Designing a nanobody against a HicA family toxin

The target is a type II toxin-antitoxin system HicA family toxin from Microbacterium aurum.

Target sequence: MSPLPAQTTRKELIARLRAMGFDGPFAGTGKHPEFMQRGAQTVRLPNKHSQKSDIGRTLLANILRNAGITTIEWEQAG

Starting nanobody, numbered sequentially along the chain: QVQLQESGGGLVQPGGSLRLSCAASGSVSGIRSMGWYRQPPGKQREWVATINRAGNTYYADSVKGRFAISRDNAKNTVYLQMNDLKPEDTAVYYCNAFYRDDRSWGQGTQVTVSS

The two are predicted to dock like this:
Amino acid sequence: MSPLPAQTTRKELIARLRAMGFDGPFAGTGKHPEFMQRGAQTVRLPNKHSQKSDIGRTLLANILRNAGITTIEWEQAG
Amino acid sequence: QVQLQESGGGLVQPGGSLRLSCAASGSVSGIRSMGWYRQPPGKQREWVATINRAGNTYYADSVKGRFAISRDNAKNTVYLQMNDLKPEDTAVYYCNAFYRDDRSWGQGTQVTVSS
């Protein structure tokens, strides 16, 4: 099993989620962040203000785990 | 720019089958995935199926086991084989292609499942 990257970008996260059939990003309301959706599955996205900044390995792993997305799926969506 | 052209829609009885096609042309080398969405009458557009560059396929729960998405890379064409069709599958079906930053949509093809 290949490890997750040390970091990625918000733009690349969105692109790979789209490759897995997620639609969006959709606007959140109030204090809720933007999200992407595939059927009943929802993925909350990191704050847009960090668009240059890195999604680190720990945050990426949490995002993928909460969405039920395996490391293999992530790698194959690139 | 990528252009998408759907075909294969029509009227079919419950239990029947249809095969939709979506031919991509233009700047196709940057496509990371292609797929199908549908918009039932009076409802929001919903995701149906996706095939990515690696050949992985993903399906909405409502169509698993009945629909199959496939791709012919030589023709830059994606297919949706729809079997055991039900009245709730009635919708305009849209082909979609995703790039890193962008996406393209076809104009849609009507599928009507009616007894």

Every structure and outcome here comes from a computational prediction, and none has been measured at the bench.

1. Ser33→Gly + Asp102→Gly gives much stronger predicted binding than the starting design. In CDR1, Ser33 hydrogen-bonds to the backbone of target Arg18 and rests on Ala19, whereas glycine holds no steady contact. Position 102, in CDR3, only grazes Arg18 either way. Binder Thr50 trades target Gly21 for Ala19. The contacts don't explain the gain, though the glycines may let the loops settle more comfortably. Both are kept.

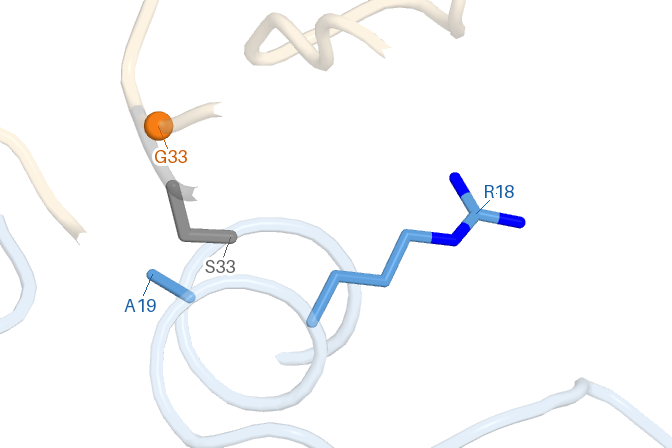
Ser33→Gly beside target Arg18 and Ala19, with the old side chain in gray, the new one in orange and target residues in blue. Throughout, dashed lines are the polar contacts of just the one model drawn; the text follows the consensus of the predictions, so the two can differ.

2. Thr50→Ser scores below the best design so far. This CDR2 threonine lies against Ala19 on a target helix, while serine only brushes Arg18 and Gly21. In this setting the threonine's methyl group probably supplies useful packing, and Thr50 stays.

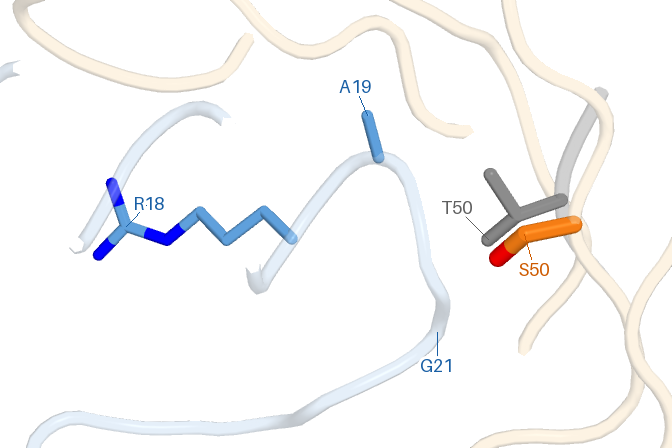
Thr50→Ser with target Arg18, Ala19 and Gly21.

3. With Thr50→Ser + Ala54→Lys + Tyr58→Trp, all in CDR2, predicted binding is stronger. Tyr58 lies on target Met20 and hydrogen-bonds to Glu73; the larger tryptophan covers Ala19, Met20, Gln76 and Ala77, spanning two helices. Ala54 simply touches target Gln76, but lysine reaches the backbone of Glu75 and Gly78, where carbonyl oxygens suit its amino group. Ser50 now packs against target Ala19 and bonds to its backbone. Since serine alone was unfavorable, its partners probably either outweigh it or reposition it. All three carry forward.

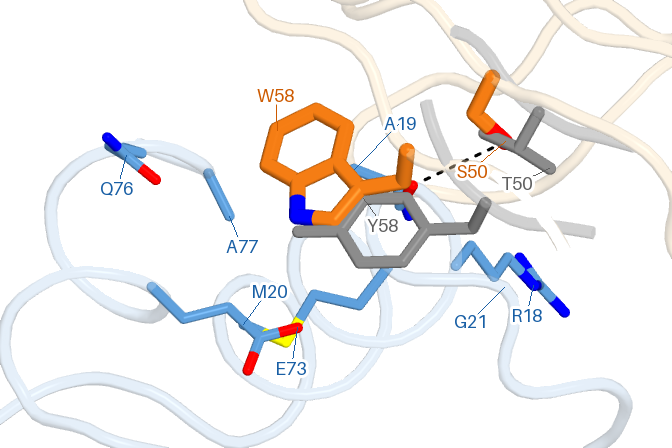
Tyr58→Trp and Thr50→Ser amid target Ala19, Met20, Glu73, Gln76 and Ala77.

4. Arg32→His + Trp58→Asn + Arg100→Thr falls far below the best design so far. The nanobody can no longer be placed reliably, so only the old contacts are informative. Arg32 in CDR1 and Arg100 in CDR3 both form salt bridges with target Glu12, and Trp58 provides broad packing around Met20. Removing both charges and the large ring plausibly strips away too much, though the blame cannot be divided.

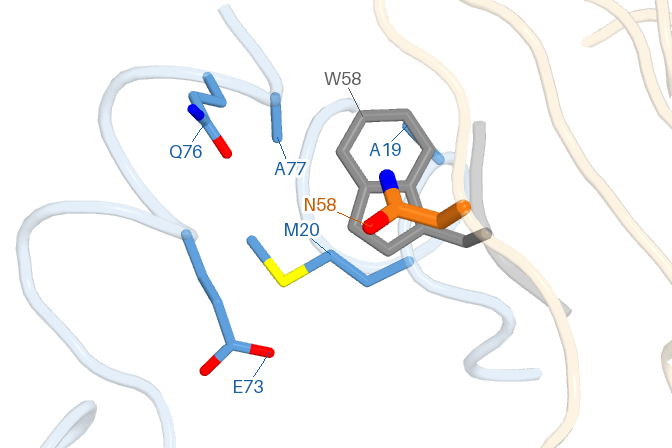
Trp58→Asn with target Ala19, Met20, Glu73, Gln76 and Ala77.

5. Predicted binding weakens with Tyr99→Leu. The CDR3 tyrosine hardly reaches target Ala15, and leucine makes no lasting contact. Next door, binder Arg100 loses its packing on target Lys11, so the ring may matter indirectly, by supporting the loop. Tyr99 is retained.

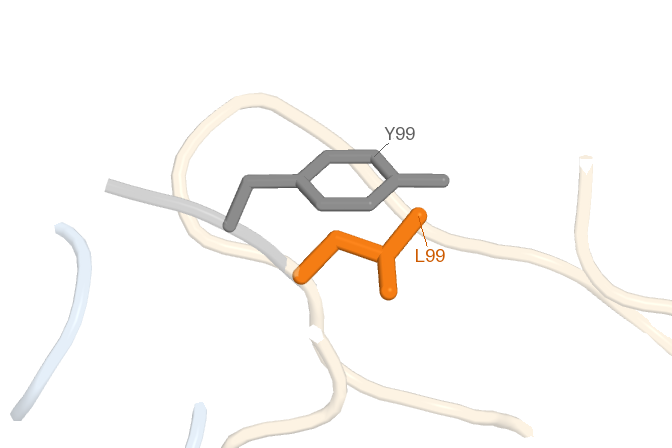
Tyr99→Leu, with no target residue near enough to be drawn.

6. For Arg32→Lys + Ser50→Val + Phe98→Trp, predicted binding is much weaker, and no dependable binding mode emerges. Beforehand, Arg32 pairs with target Glu12, Ser50 bonds to the backbone of Ala19, and Phe98 in CDR3 lies over Arg18 and Ala19. Lysine shortens the charge's reach, valine has no hydroxyl to donate a hydrogen bond, and tryptophan adds bulk against the helix. Any of these could contribute.

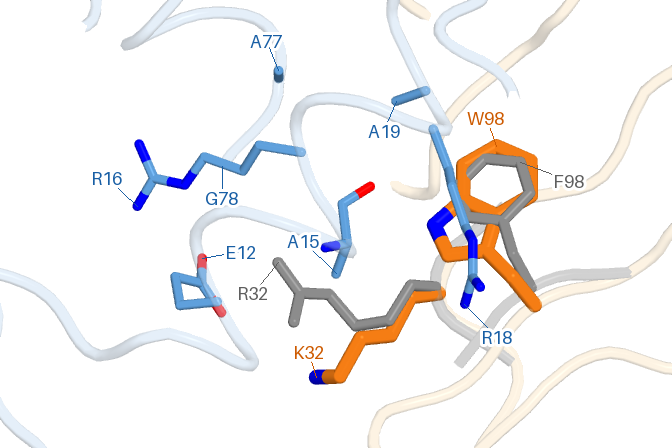
Phe98→Trp and Arg32→Lys, laid onto the earlier design's pose, near target Glu12, Arg16, Arg18 and Ala19.

7. Asn52→Ser + Asn56→Gly + Asp101→Gln scores above the best design so far and replaces it. In CDR2, Ser52 preserves the asparagine's hydrogen bond to the backbone of target Gln76, while Gly56 gives up most contact with that residue. In CDR3, Gln101 still lies against target Lys11 but loses the salt bridge. Binder Arg53 gains a hydrogen bond to the backbone of target Gly78. Smaller side chains may help CDR2 fit around the end of the target chain, but no mutation is tested alone.

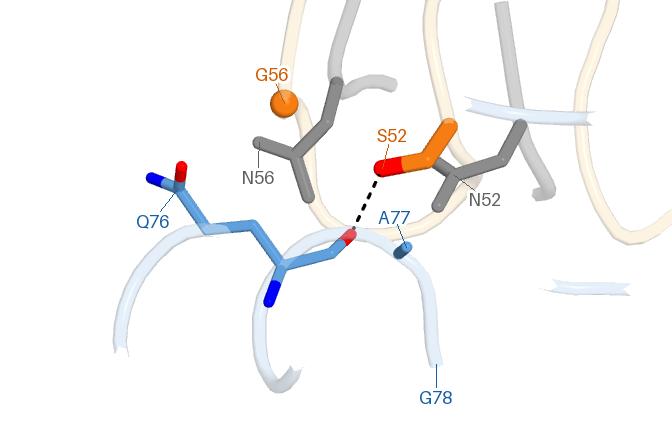
Asn52→Ser and Asn56→Gly beside target Gln76, Ala77 and Gly78.

8. Arg32→Asn + Lys54→Arg + Tyr99→Phe makes predicted binding much weaker. Asn32 cannot maintain the salt bridge to target Glu12, and binder Arg53 loses its bond to Gly78. Arg54 swaps lysine's hydrogen bond to the backbone of target Glu75 for a salt bridge with its side chain, while Phe99 skims Ala15 as tyrosine does. The new ion pair evidently does not make up for what is lost.

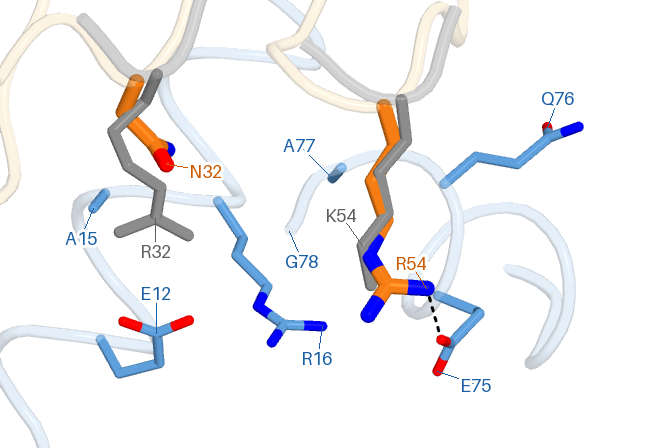
Lys54→Arg and Arg32→Asn with target Glu12, Arg16, Glu75, Gln76 and Gly78.

9. Arg32→Thr + Ser52→Asn + Gly102→Pro also scores far below the best design so far, leaving the nanobody's placement uncertain. Threonine removes a charge that pairs with target Glu12. Asn52 has already made the same bond to the Gln76 backbone as serine, so it seems a less likely culprit. Gly102 scarcely meets the target, but proline could restrict the shape of CDR3.

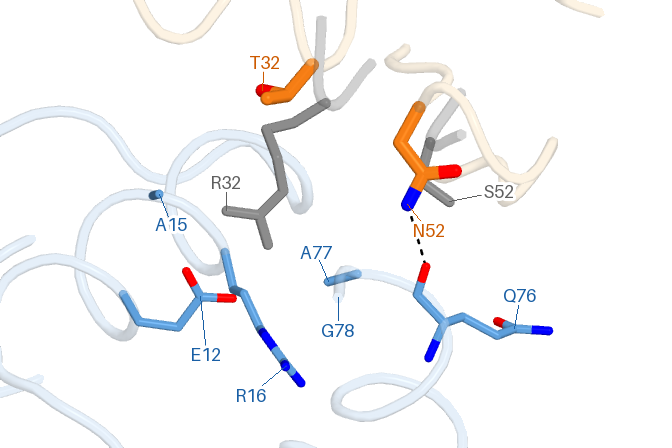
Ser52→Asn and Arg32→Thr with target Glu12, Arg16, Gln76 and Gly78.

10. Phe98→Ala strengthens predicted binding and is carried forward. The phenylalanine rests on target Ala19, whereas alanine sits against Arg18. Framework Tyr37 now packs on target Asp23 and hydrogen-bonds both to it and to the backbone of Gly21. Some contacts go, including binder Ser50's bond to Ala19 and Trp47's packing on Met20. The likely explanation is that removing the ring lets the framework approach this target loop.

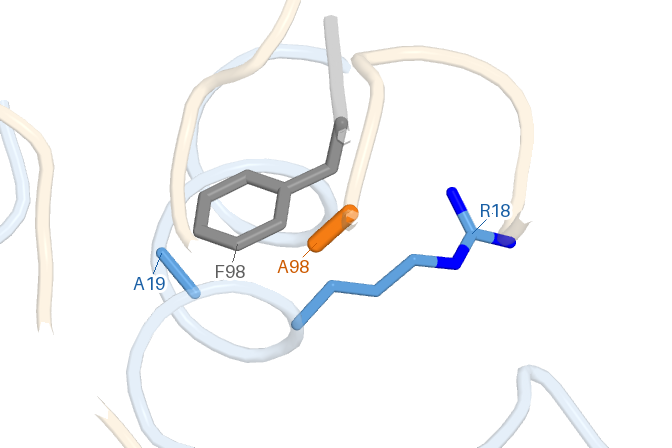
Phe98→Ala next to target Arg18 and Ala19.

11. Gly55→Ser + Gly102→Asp scores below the best design so far. Gly55 in CDR2 just brushes target Gln76, and serine makes no stable contact. Asp102, like glycine, only grazes target Arg18 and forms no salt bridge, while the backbone of binder Arg100 loses its hydrogen bond to that arginine. One or both glycines may allow a loop shape that other residues adopt less easily.

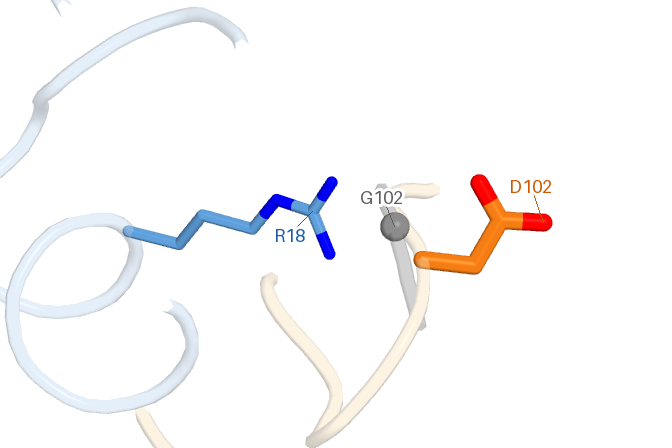
Gly102→Asp near target Arg18.

12. Predicted binding is weaker for Lys54→Leu + Ala98→Val + Gly102→Lys. Leu54 covers target Gln76 and Gly78 as lysine does, Val98 touches Arg18 as alanine does, and position 102 remains peripheral. The contacts offer no explanation, though a charge has left the acidic end of the target and another has appeared near its Arg18.

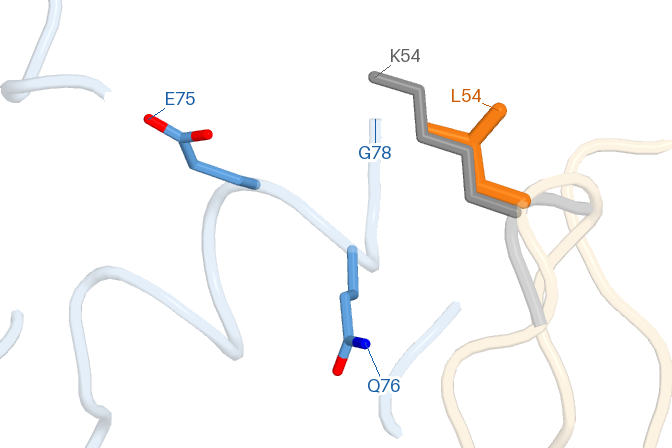
Lys54→Leu with target Glu75, Gln76 and Gly78.

13. Ala98→Arg + Tyr99→Phe + Arg103→Ile ends up far below the best design so far. Arg103, in CDR3, forms a salt bridge with target Asp23 and hydrogen-bonds to the backbone of Arg18 and Phe22; isoleucine only glances off Asp23. Arg98 takes over the salt bridge and bonds to the backbone of Gly21 and Phe22, while position 99 stays marginal. Similar bonds made from another position are apparently not enough, perhaps because bulk returns to position 98.

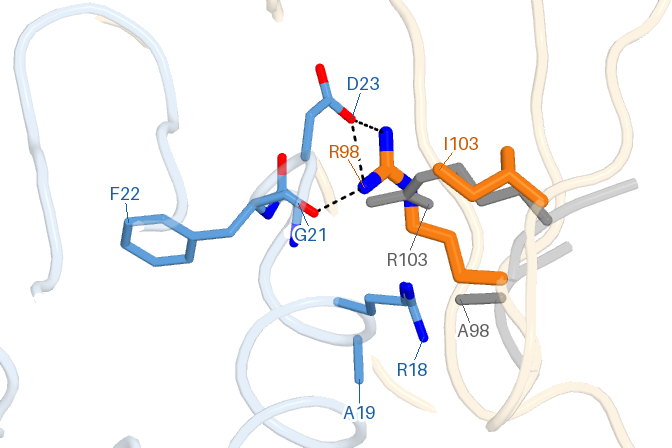
Ala98→Arg and Arg103→Ile with target Arg18, Gly21, Phe22 and Asp23.

14. On its own, Arg32→Lys weakens predicted binding. Arginine pairs with target Glu12 despite the like charge of nearby Arg16, but lysine loses the salt bridge and merely grazes Ala19. Binder Arg53 also lets go of the target's Gly78 backbone. Positive charge is therefore insufficient here, and arginine's reach and forked guanidinium group are probably what count.

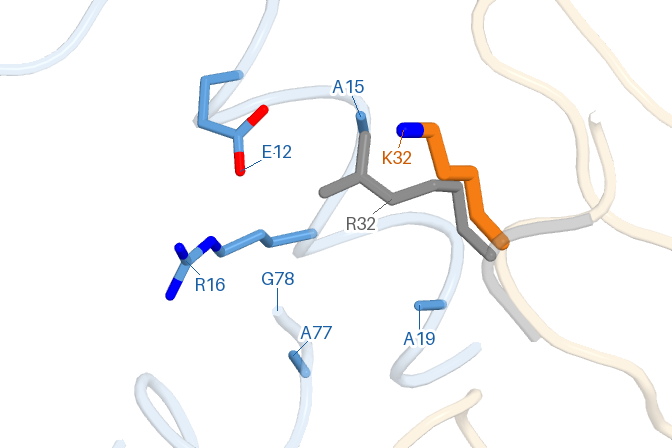
Arg32→Lys with target Glu12, Ala15, Arg16 and Ala19.

15. With Ser50→Asn + Lys54→Tyr + Gly102→Lys, predicted binding is much weaker. Asn50 retains serine's contact with target Met20, adding packing on Gly21 and a bond to the Ala19 backbone. Tyr54 covers target Gln76 and Gly78 as before, and Lys102 hardly touches Arg18. However, binder Tyr37 comes away from Asp23 and the Arg100 backbone loses its bond to Arg18. The local gains may come at the expense of the overall fit.

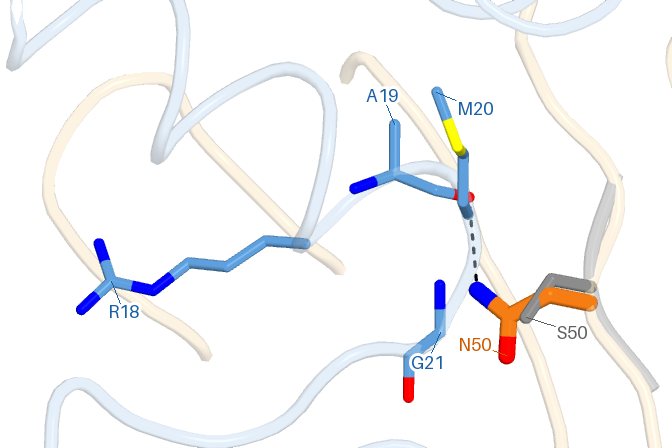
Ser50→Asn with target Arg18, Ala19, Met20 and Gly21.

16. Arg32→Met + Lys54→Arg + Trp58→Tyr scores far below the best design so far, and the nanobody shifts on the target. Met32 lands on target Gln76 and Ala77, with no bridge to Glu12, and Arg54 has no steady partner. Trp58 covers target Met20, Glu73, Gln76 and Ala77 and hydrogen-bonds to Glu73, but tyrosine ends up on Gly21 and Asp23, where binder Tyr37 loses its hold. Changing two apparent anchors together probably frees the binder to slide.

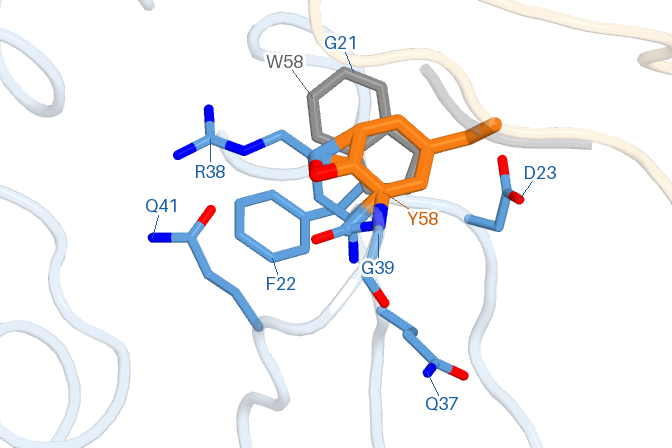
Trp58→Tyr, with the old binder laid onto the new pose, near target Gly21, Phe22, Asp23 and Arg38.

17. Trp58→Ile + Arg103→Asn gives much weaker predicted binding. Isoleucine still touches target Met20 and Glu73, but misses Gln76 and Ala77 and lacks the ring nitrogen to bond with Glu73. Short, neutral Asn103 loses the Asp23 salt bridge and both bonds to the target backbone. Binder Tyr37 again leaves Asp23. Both mutations thin the interface, and their shares cannot be separated.

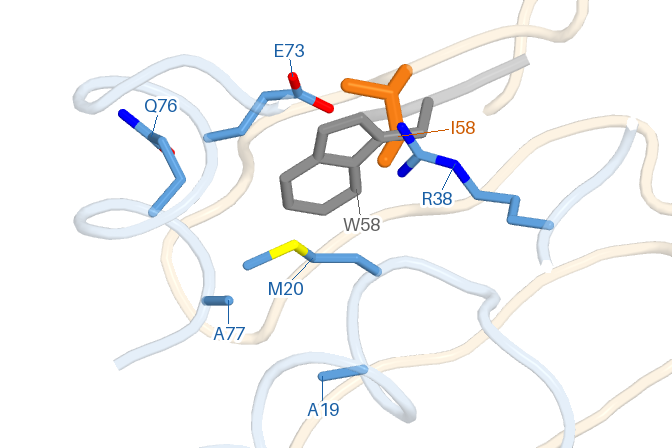
Trp58→Ile with target Met20, Glu73, Gln76 and Ala77.

The best design overall is mutant 10, which scores far above the start and has a confidently predicted interface. It carries Ser33→Gly + Thr50→Ser + Asn52→Ser + Ala54→Lys + Asn56→Gly + Tyr58→Trp + Phe98→Ala + Asp101→Gln + Asp102→Gly.

Final sequence: QVQLQESGGGLVQPGGSLRLSCAASGSVSGIRGMGWYRQPPGKQREWVASISRKGGTWYADSVKGRFAISRDNAKNTVYLQMNDLKPEDTAVYYCNAAYRQGRSWGQGTQVTVSS

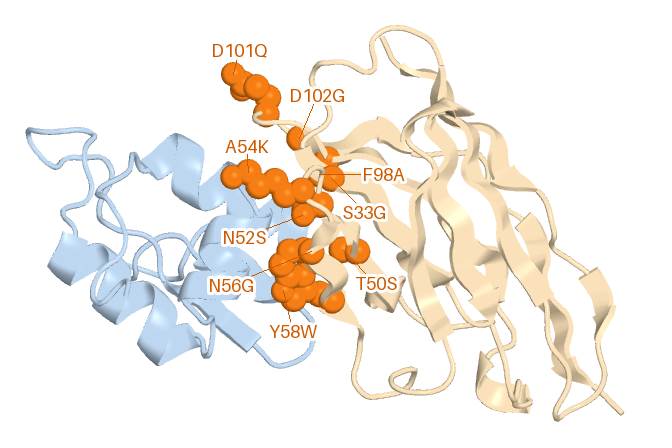
The whole final complex, with the target in pale blue, the binder in pale orange and side chains that differ from the start as orange spheres.

Against this target, the predictions favor arginines facing two acidic sites: binder Arg32 and Arg100 at Glu12, and Arg103 at Asp23 and the nearby backbone. Every mutant that replaces one of these scores lower, although only Arg32 is changed in isolation. They also favor a large aromatic, Trp58, across target Met20 and the Glu73 to Ala77 helix. Around the end of the target chain, binder Ser52 and Arg53 donate hydrogen bonds to the backbone, and Lys54 lies alongside.

Elsewhere the predictions favor leaving room. Alanine at binder position 98 appears to let framework Tyr37 reach target Gly21 and Asp23, while Trp47 rests on Gly21 and Arg38. Serine at 50 and glycine at 33, 56 and 102 fit the same pattern, though they gain only in combination with other mutations. The predictions argue against bulk at 98, leucine in place of Tyr99, and shorter substitutes for Trp58 or the bridging arginines, even a lysine at 32 that keeps the charge.